Biochemist: The target is a DUF2325 domain-containing protein from Porcincola intestinalis: MSIVIIGGNECMERDYLNLCKEHGCNAKVFCKYKSCMKDRIGNPDLMILFTHTVSHKMIKVALDSAGTGTQIVRTHTSSKTSLRSILRTYAQT

The starting design is a 73-residue minibinder: NNLSESEKRKILRAELAEIVREFLGSPDKDIDVFIDAHIALREKVKEFGGYSDEEFKDIVNEFSDKLLELANQ

A model of the two together, with the target as the first chain:
Amino acid sequence: MSIVIIGGNECMERDYLNLCKEHGCNAKVFCKYKSCMKDRIGNPDLMILFTHTVSHKMIKVALDSAGTGTQIVRTHTSSKTSLRSILRTYAQT
Amino acid sequence: NNLSESEKRKILRAELAEIVREFLGSPDKDIDVFIDAHIALREKVKEFGGYSDEEFKDIVNEFSDKLLELANQ
Repeated sequence: MSIVIIGGNECMERDYLNLCKEHGCNAKVFCKYKSCMKDRIGNPDLMILFTHTVSHKMIKVALDSAGTGTQIVRTHTSSKTSLRSILRTYAQT
Repeated sequence: NNLSESEKRKILRAELAEIVREFLGSPDKDIDVFIDAHIALREKVKEFGGYSDEEFKDIVNEFSDKLLELANQ
């Protein structure tokens, strides 16, 4: 299962990656907007939007990449607890 | 009740326009409301079905561009 995480706290990027790995998922994390983001998002199975730290522009770029098969989940808080809850709900084997 | 593809597309576009109008009328166009509107566009296009990923993105993003424009006002 492939996951793209948009937003969140830069200092927690490793934690996000490790949590996804614990659930058997491959993740890419984009805590802030970069011009290369558009080309790197791909077509994930799950797109997680941490909305506290993101702009409309960053979110629009991410959403433009999502195909019909991408599940989109938004949440305000970018804690490990929040991510763990999303993974338990959507990242089932 | 077998609608042509042209008739189905006309109905779809009317329903997507309604989602944009609802967003226009929202008292607060914060990022959460913007995301929910975009998701509603996606779900509406999925209800009609039969689109490739490229067609799906083209349709959704046309109306999502309108959402972004309104959010920047």

Where do they meet?

Structural biologist: The binder's second and third helices lie against a target helix bearing H56, I59, K60, L63 and D64. They also reach the target's following loop, around T68, and its strand residues I72 and R74. None of these binders has been made or assayed, so all structures and binding effects are predictions.

Biochemist: Each step mutates the incumbent, the best design so far. What do I35L and K57Q do together?

Structural biologist: They are expected to enhance affinity, and both carry forward. In helix 2, residue 35 trades the target's L49 for L63 while staying against I59 and R74. In helix 3, glutamine keeps lysine's hydrogen bond to the target backbone at S65 and adds one at A66. Either mutation could be responsible.

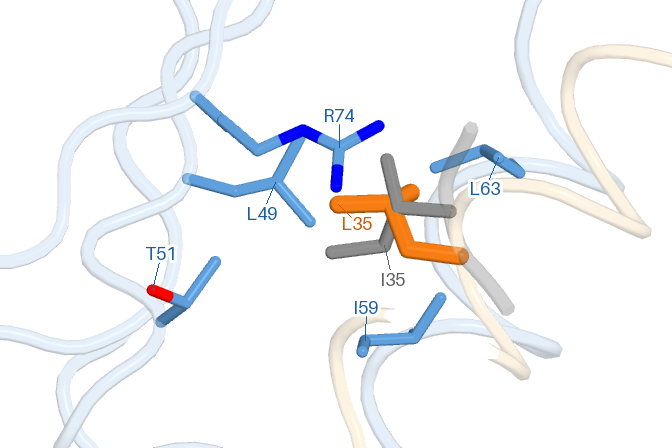
I35L beside target L49, I59, L63 and R74, with the old side chain gray, the new one orange and target residues blue. Dashes in these pictures mark polar contacts in a single prediction; only those that persist from model to model count as bonds in the text.

Biochemist: What about I31L?

Structural biologist: That variant is predicted to bind more weakly. This helix 2 isoleucine rests on target T51, V54, S55, H56 and I59, and leucine loses T51. The side chains are equal in size, so isoleucine's branching near the backbone probably fits better.

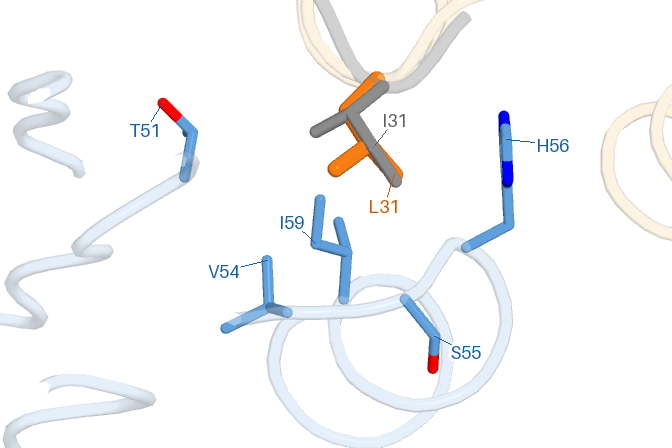
I31L among target T51, V54, S55, H56 and I59.

Biochemist: And H38W, further along that helix?

Structural biologist: It is expected to hurt badly. Tryptophan adds target I59 to histidine's contacts with K60 and L63, but the binder's F34 loses K60, and its L35 and R42 lose L63. The large ring seems to crowd its neighbours off the target helix.

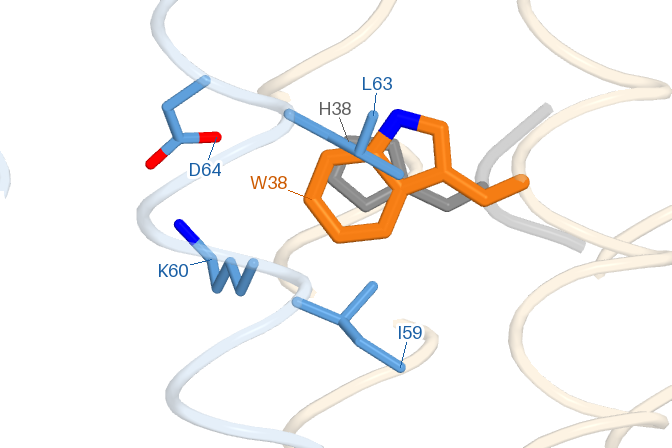
H38W with target I59, K60, L63 and D64.

Biochemist: How does D32E fare?

Structural biologist: Predicted affinity stays about the same, so the incumbent stands. Either acid at this helix 2 position forms a salt bridge with target R74. The longer glutamate also touches and hydrogen-bonds to target T51, without evident benefit.

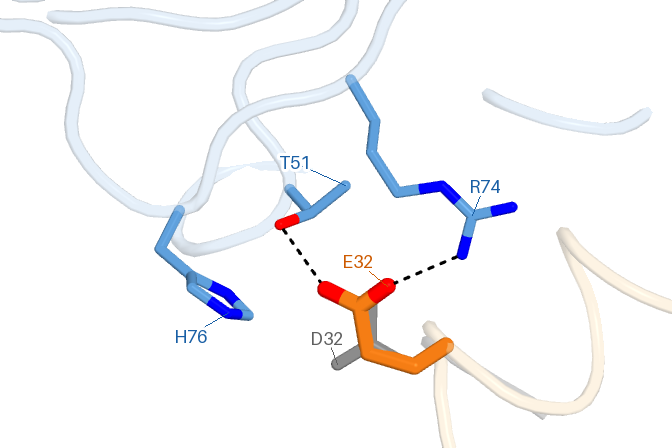
D32E near target T51, R74 and H76.

Biochemist: What happens with D53T, in helix 3?

Structural biologist: It is expected to make little difference and is not kept. Aspartate hydrogen-bonds to target N43 and T68, whereas threonine makes no lasting contact. Those bonds may be worth little more than the bonds to water they replace.

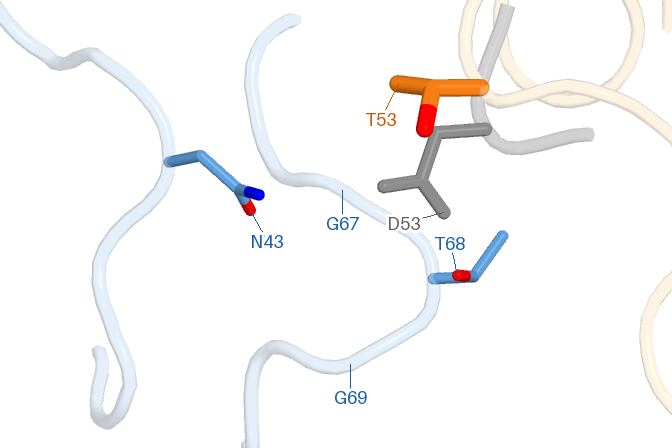
D53T beside target N43, G67, T68 and G69.

Biochemist: And D65M, on the same helix?

Structural biologist: The variant is predicted to bind about as tightly as the incumbent, which stays. Methionine still lies against target K60 but gives up the salt bridge to it. It also removes a negative charge near target D64, so lost attraction and relieved repulsion may cancel.

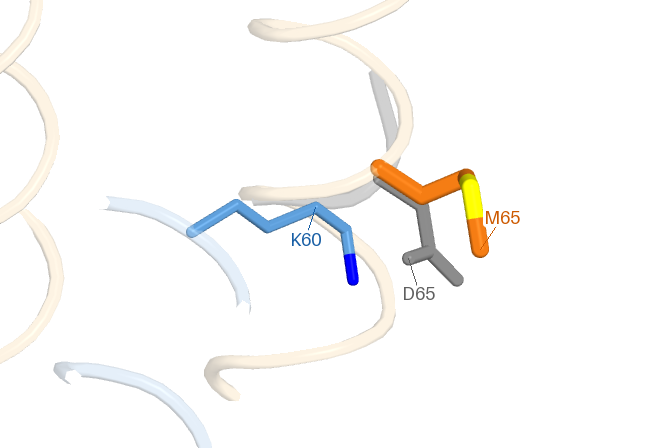
D65M next to target K60.

Biochemist: The next step pairs H38M with F56Y. What comes of it?

Structural biologist: Expected affinity is essentially unchanged, and neither is adopted. Methionine covers target K60 and L63 as histidine does, suggesting that position 38 accepts another side chain slimmer than tryptophan. In helix 3, tyrosine keeps phenylalanine's contact with target T68 but loses G67. The pairing could conceal opposing effects.

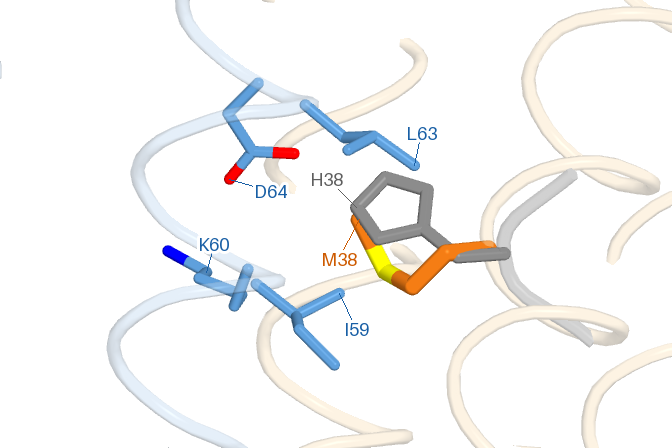
H38M with target I59, K60, L63 and D64.

Biochemist: What about I39Y with D65Q?

Structural biologist: Together they are expected to reduce affinity. In helix 2, isoleucine touches target I72, and tyrosine extends to R74 as well. However, the binder's I31 loses target I59, and its L35 and R42 lose target L63. Glutamine replaces the salt bridge to target K60 with a hydrogen bond. This step alone cannot divide the blame.

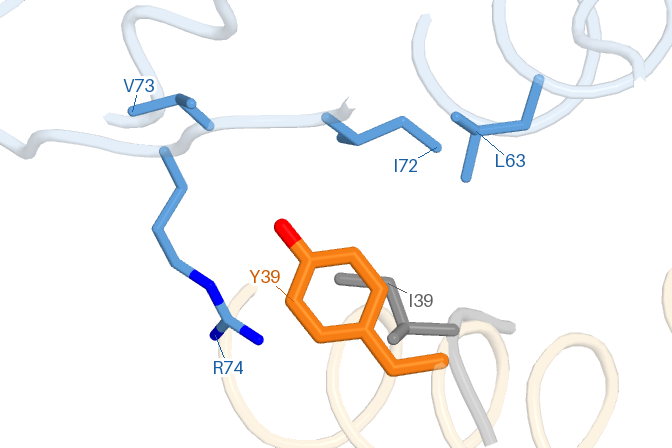
I39Y beside target L63, I72, V73 and R74.

Biochemist: And F56A?

Structural biologist: The prediction is weaker binding. Phenylalanine lies across target G67 and T68, while alanine only grazes T68. Hydrogen bonds from the binder's D53 to target T68 and from its Q57 to target S65 also disappear. The variant with F56Y loses those too without a net cost, so the missing ring is the likelier cause.

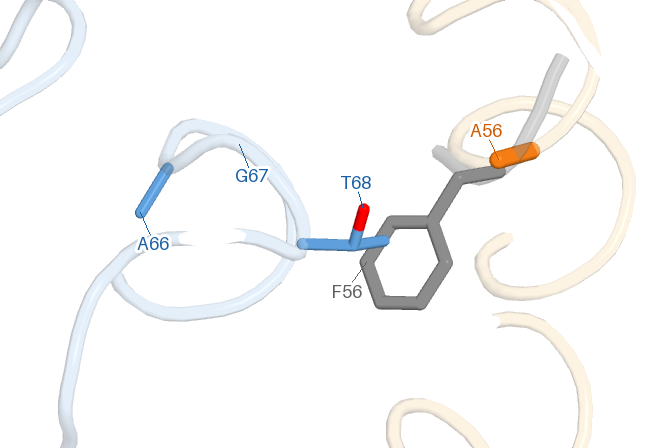
F56A near target A66, G67 and T68.

Biochemist: What does I39F do by itself?

Structural biologist: It is expected to hurt. Phenylalanine reaches target L63 and R74 as well as I72, yet the binder's I31, L35 and R42 lose the same contacts as in the variant with I39Y. An aromatic ring here probably disturbs the packing along helix 2.

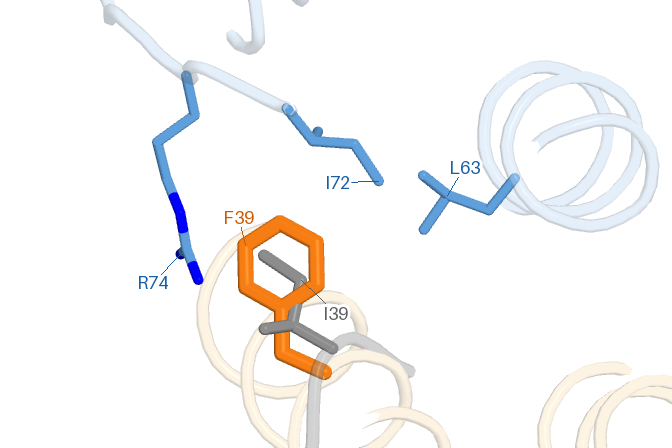
I39F with target L63, I72 and R74.

Biochemist: How about L68G, late in helix 3?

Structural biologist: This mutation is expected to reduce affinity. Leucine sits against target H56 and K60, whereas glycine hardly reaches K60, and the binder's H38 and S64 stop packing against that lysine too. Glycine removes nonpolar surface and may also loosen the helix.

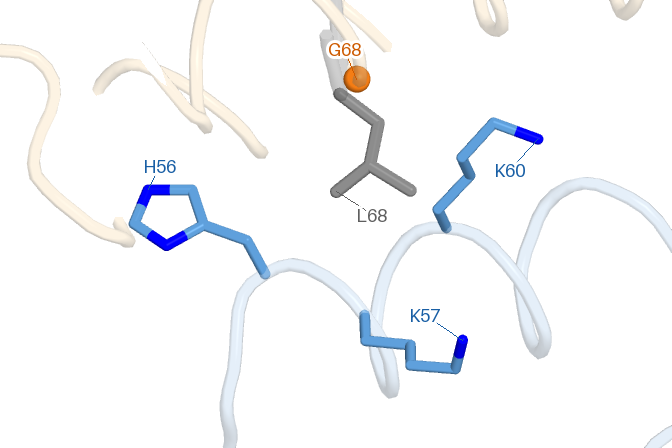
L68G beside target H56, K57 and K60.

Biochemist: Back at binder position 56, what does F56T do?

Structural biologist: It is expected to hurt. Threonine stays against target T68 but loses G67, and the binder's D53 no longer hydrogen-bonds to the backbone of T68. Tyrosine also misses G67, so that contact alone is an unlikely explanation. Taken with alanine, this suggests that the target loop is best covered by a broad aromatic ring.

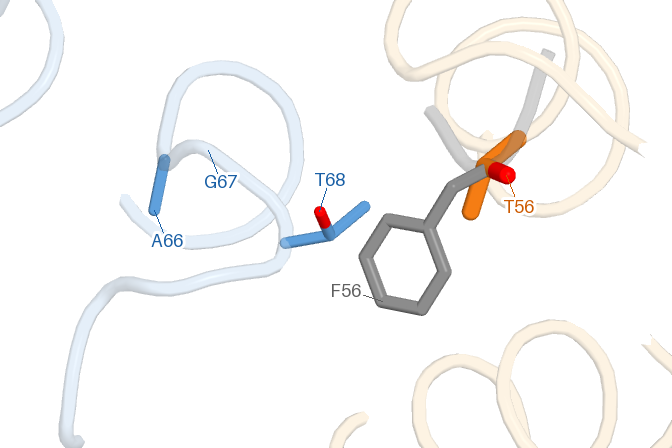
F56T near target A66, G67 and T68.

Biochemist: And K29Q, in the loop before helix 2?

Structural biologist: That design is predicted to bind more weakly. Both residues make the same backbone hydrogen bond to target H56, so the contacts offer no explanation.

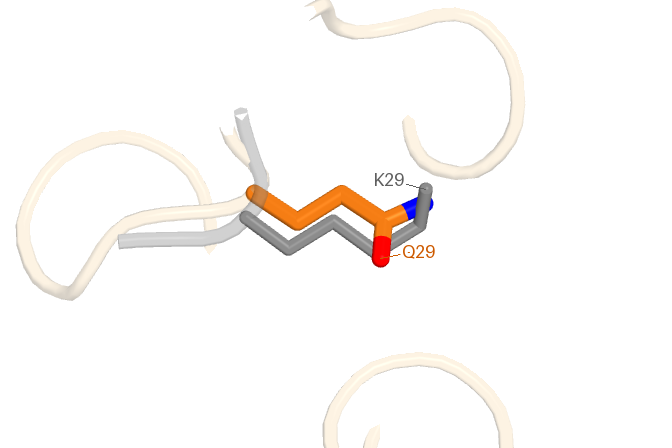
K29Q, with no target residue close enough to draw.

Biochemist: What is the effect of N61S?

Structural biologist: It is expected to help, and it joins I35L and K57Q in the incumbent. Asparagine and serine at this helix 3 position both rest against target D64. The smaller side chain may fit more comfortably, but the contacts do not reveal why it gains.

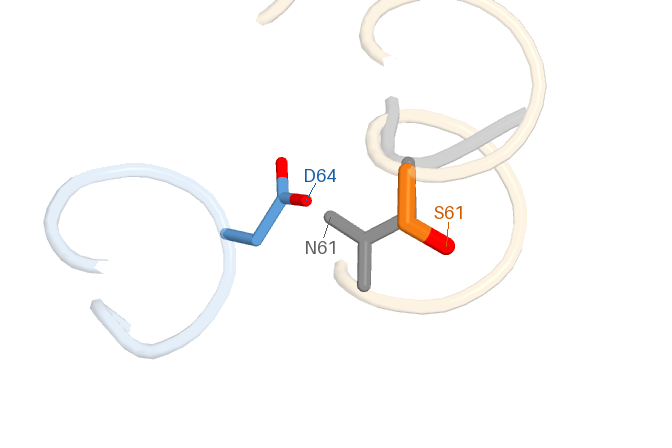
N61S next to target D64.

Biochemist: How do L16A and Q57K fare together?

Structural biologist: The pair is expected to reduce affinity. Position 16, in helix 1, has no lasting target contact as either residue, though trimming the leucine might weaken the binder's own fold. The restored lysine keeps the hydrogen bond to the backbone of target S65, adds one to N43 and leans on S65 and A66. Those extra contacts do not explain the decline, and either mutation could cause it.

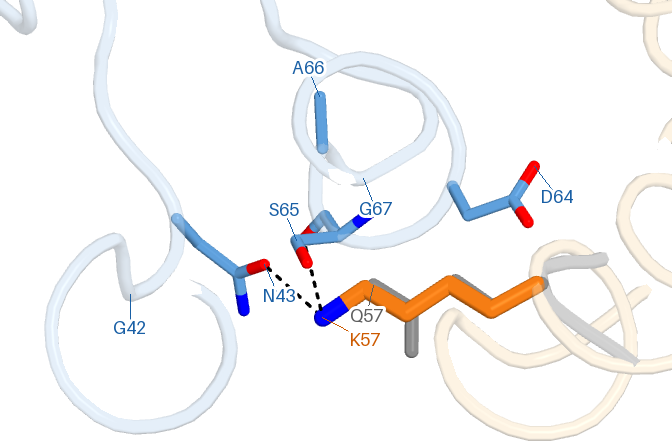
Q57K among target N43, D64, S65, A66 and G67.

Biochemist: And R42K, in helix 2?

Structural biologist: The lysine variant is predicted to bind more weakly. Arginine hydrogen-bonds to the target backbone at L63, A66, G67 and T70 while lying against L63 and I72. Lysine holds on to L63 and A66 but loses the rest. The charge is the same, so arginine's flat, branched tip, which can donate hydrogen bonds in several directions, is probably what suits this loop.

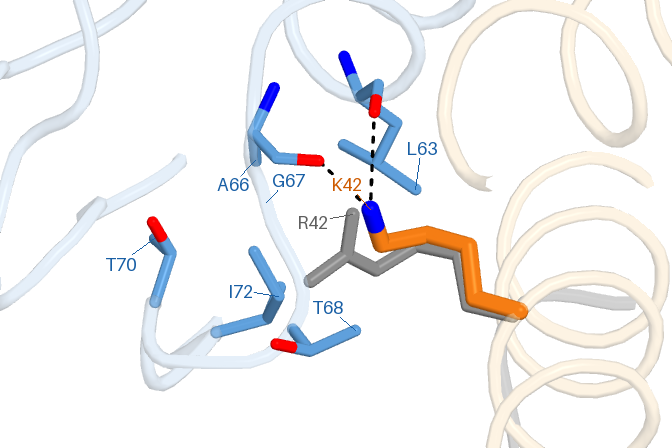
R42K with target L63, A66, G67, T70 and I72.

Biochemist: Which design is best overall?

Structural biologist: The one carrying I35L, K57Q and N61S, which is predicted to bind far more tightly than the start, with a confidently modelled interface. Its sequence is: NNLSESEKRKILRAELAEIVREFLGSPDKDIDVFLDAHIALREKVKEFGGYSDEEFQDIVSEFSDKLLELANQ

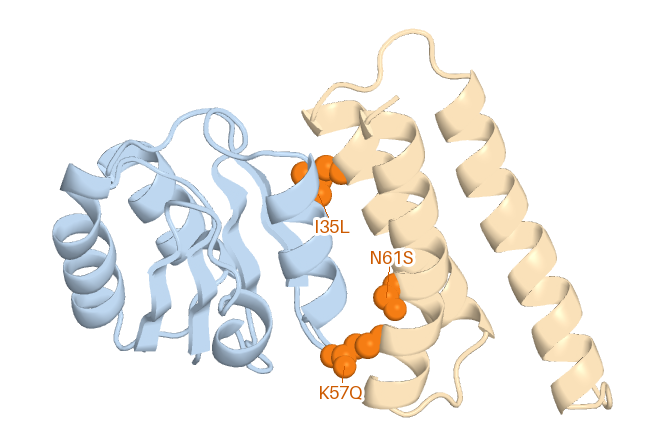
The whole final complex, with the target pale blue, the binder pale orange and the side chains from I35L, K57Q and N61S as orange spheres.

Biochemist: So what does this target want from a binder?

Structural biologist: The predictions favor a closely fitted helix 2, with isoleucine at 31, leucine at 35 and isoleucine at 39 covering the target's nonpolar patch of I59, L63 and I72. The support for L35 comes only jointly with Q57. Binder position 38 suits histidine, or perhaps methionine, and 42 needs arginine to grip the target loop's backbone. Acids at 32 and 36 pair with target R74, and lysine is preferred to glutamine at 29.

On helix 3, they favor an aromatic ring at 56 against target T68, serine at 61 beside target D64, and leucine at 68 over target H56 and K60. The binder's D53 and D65 appear more replaceable, despite their polar contacts.

They argue against tryptophan at 38, aromatic rings at 39, small residues at 56 or 68, and even the conservative swaps I31L and R42K. A larger side chain that touches more of the target can still lower predicted affinity when its neighbours lose their own contacts.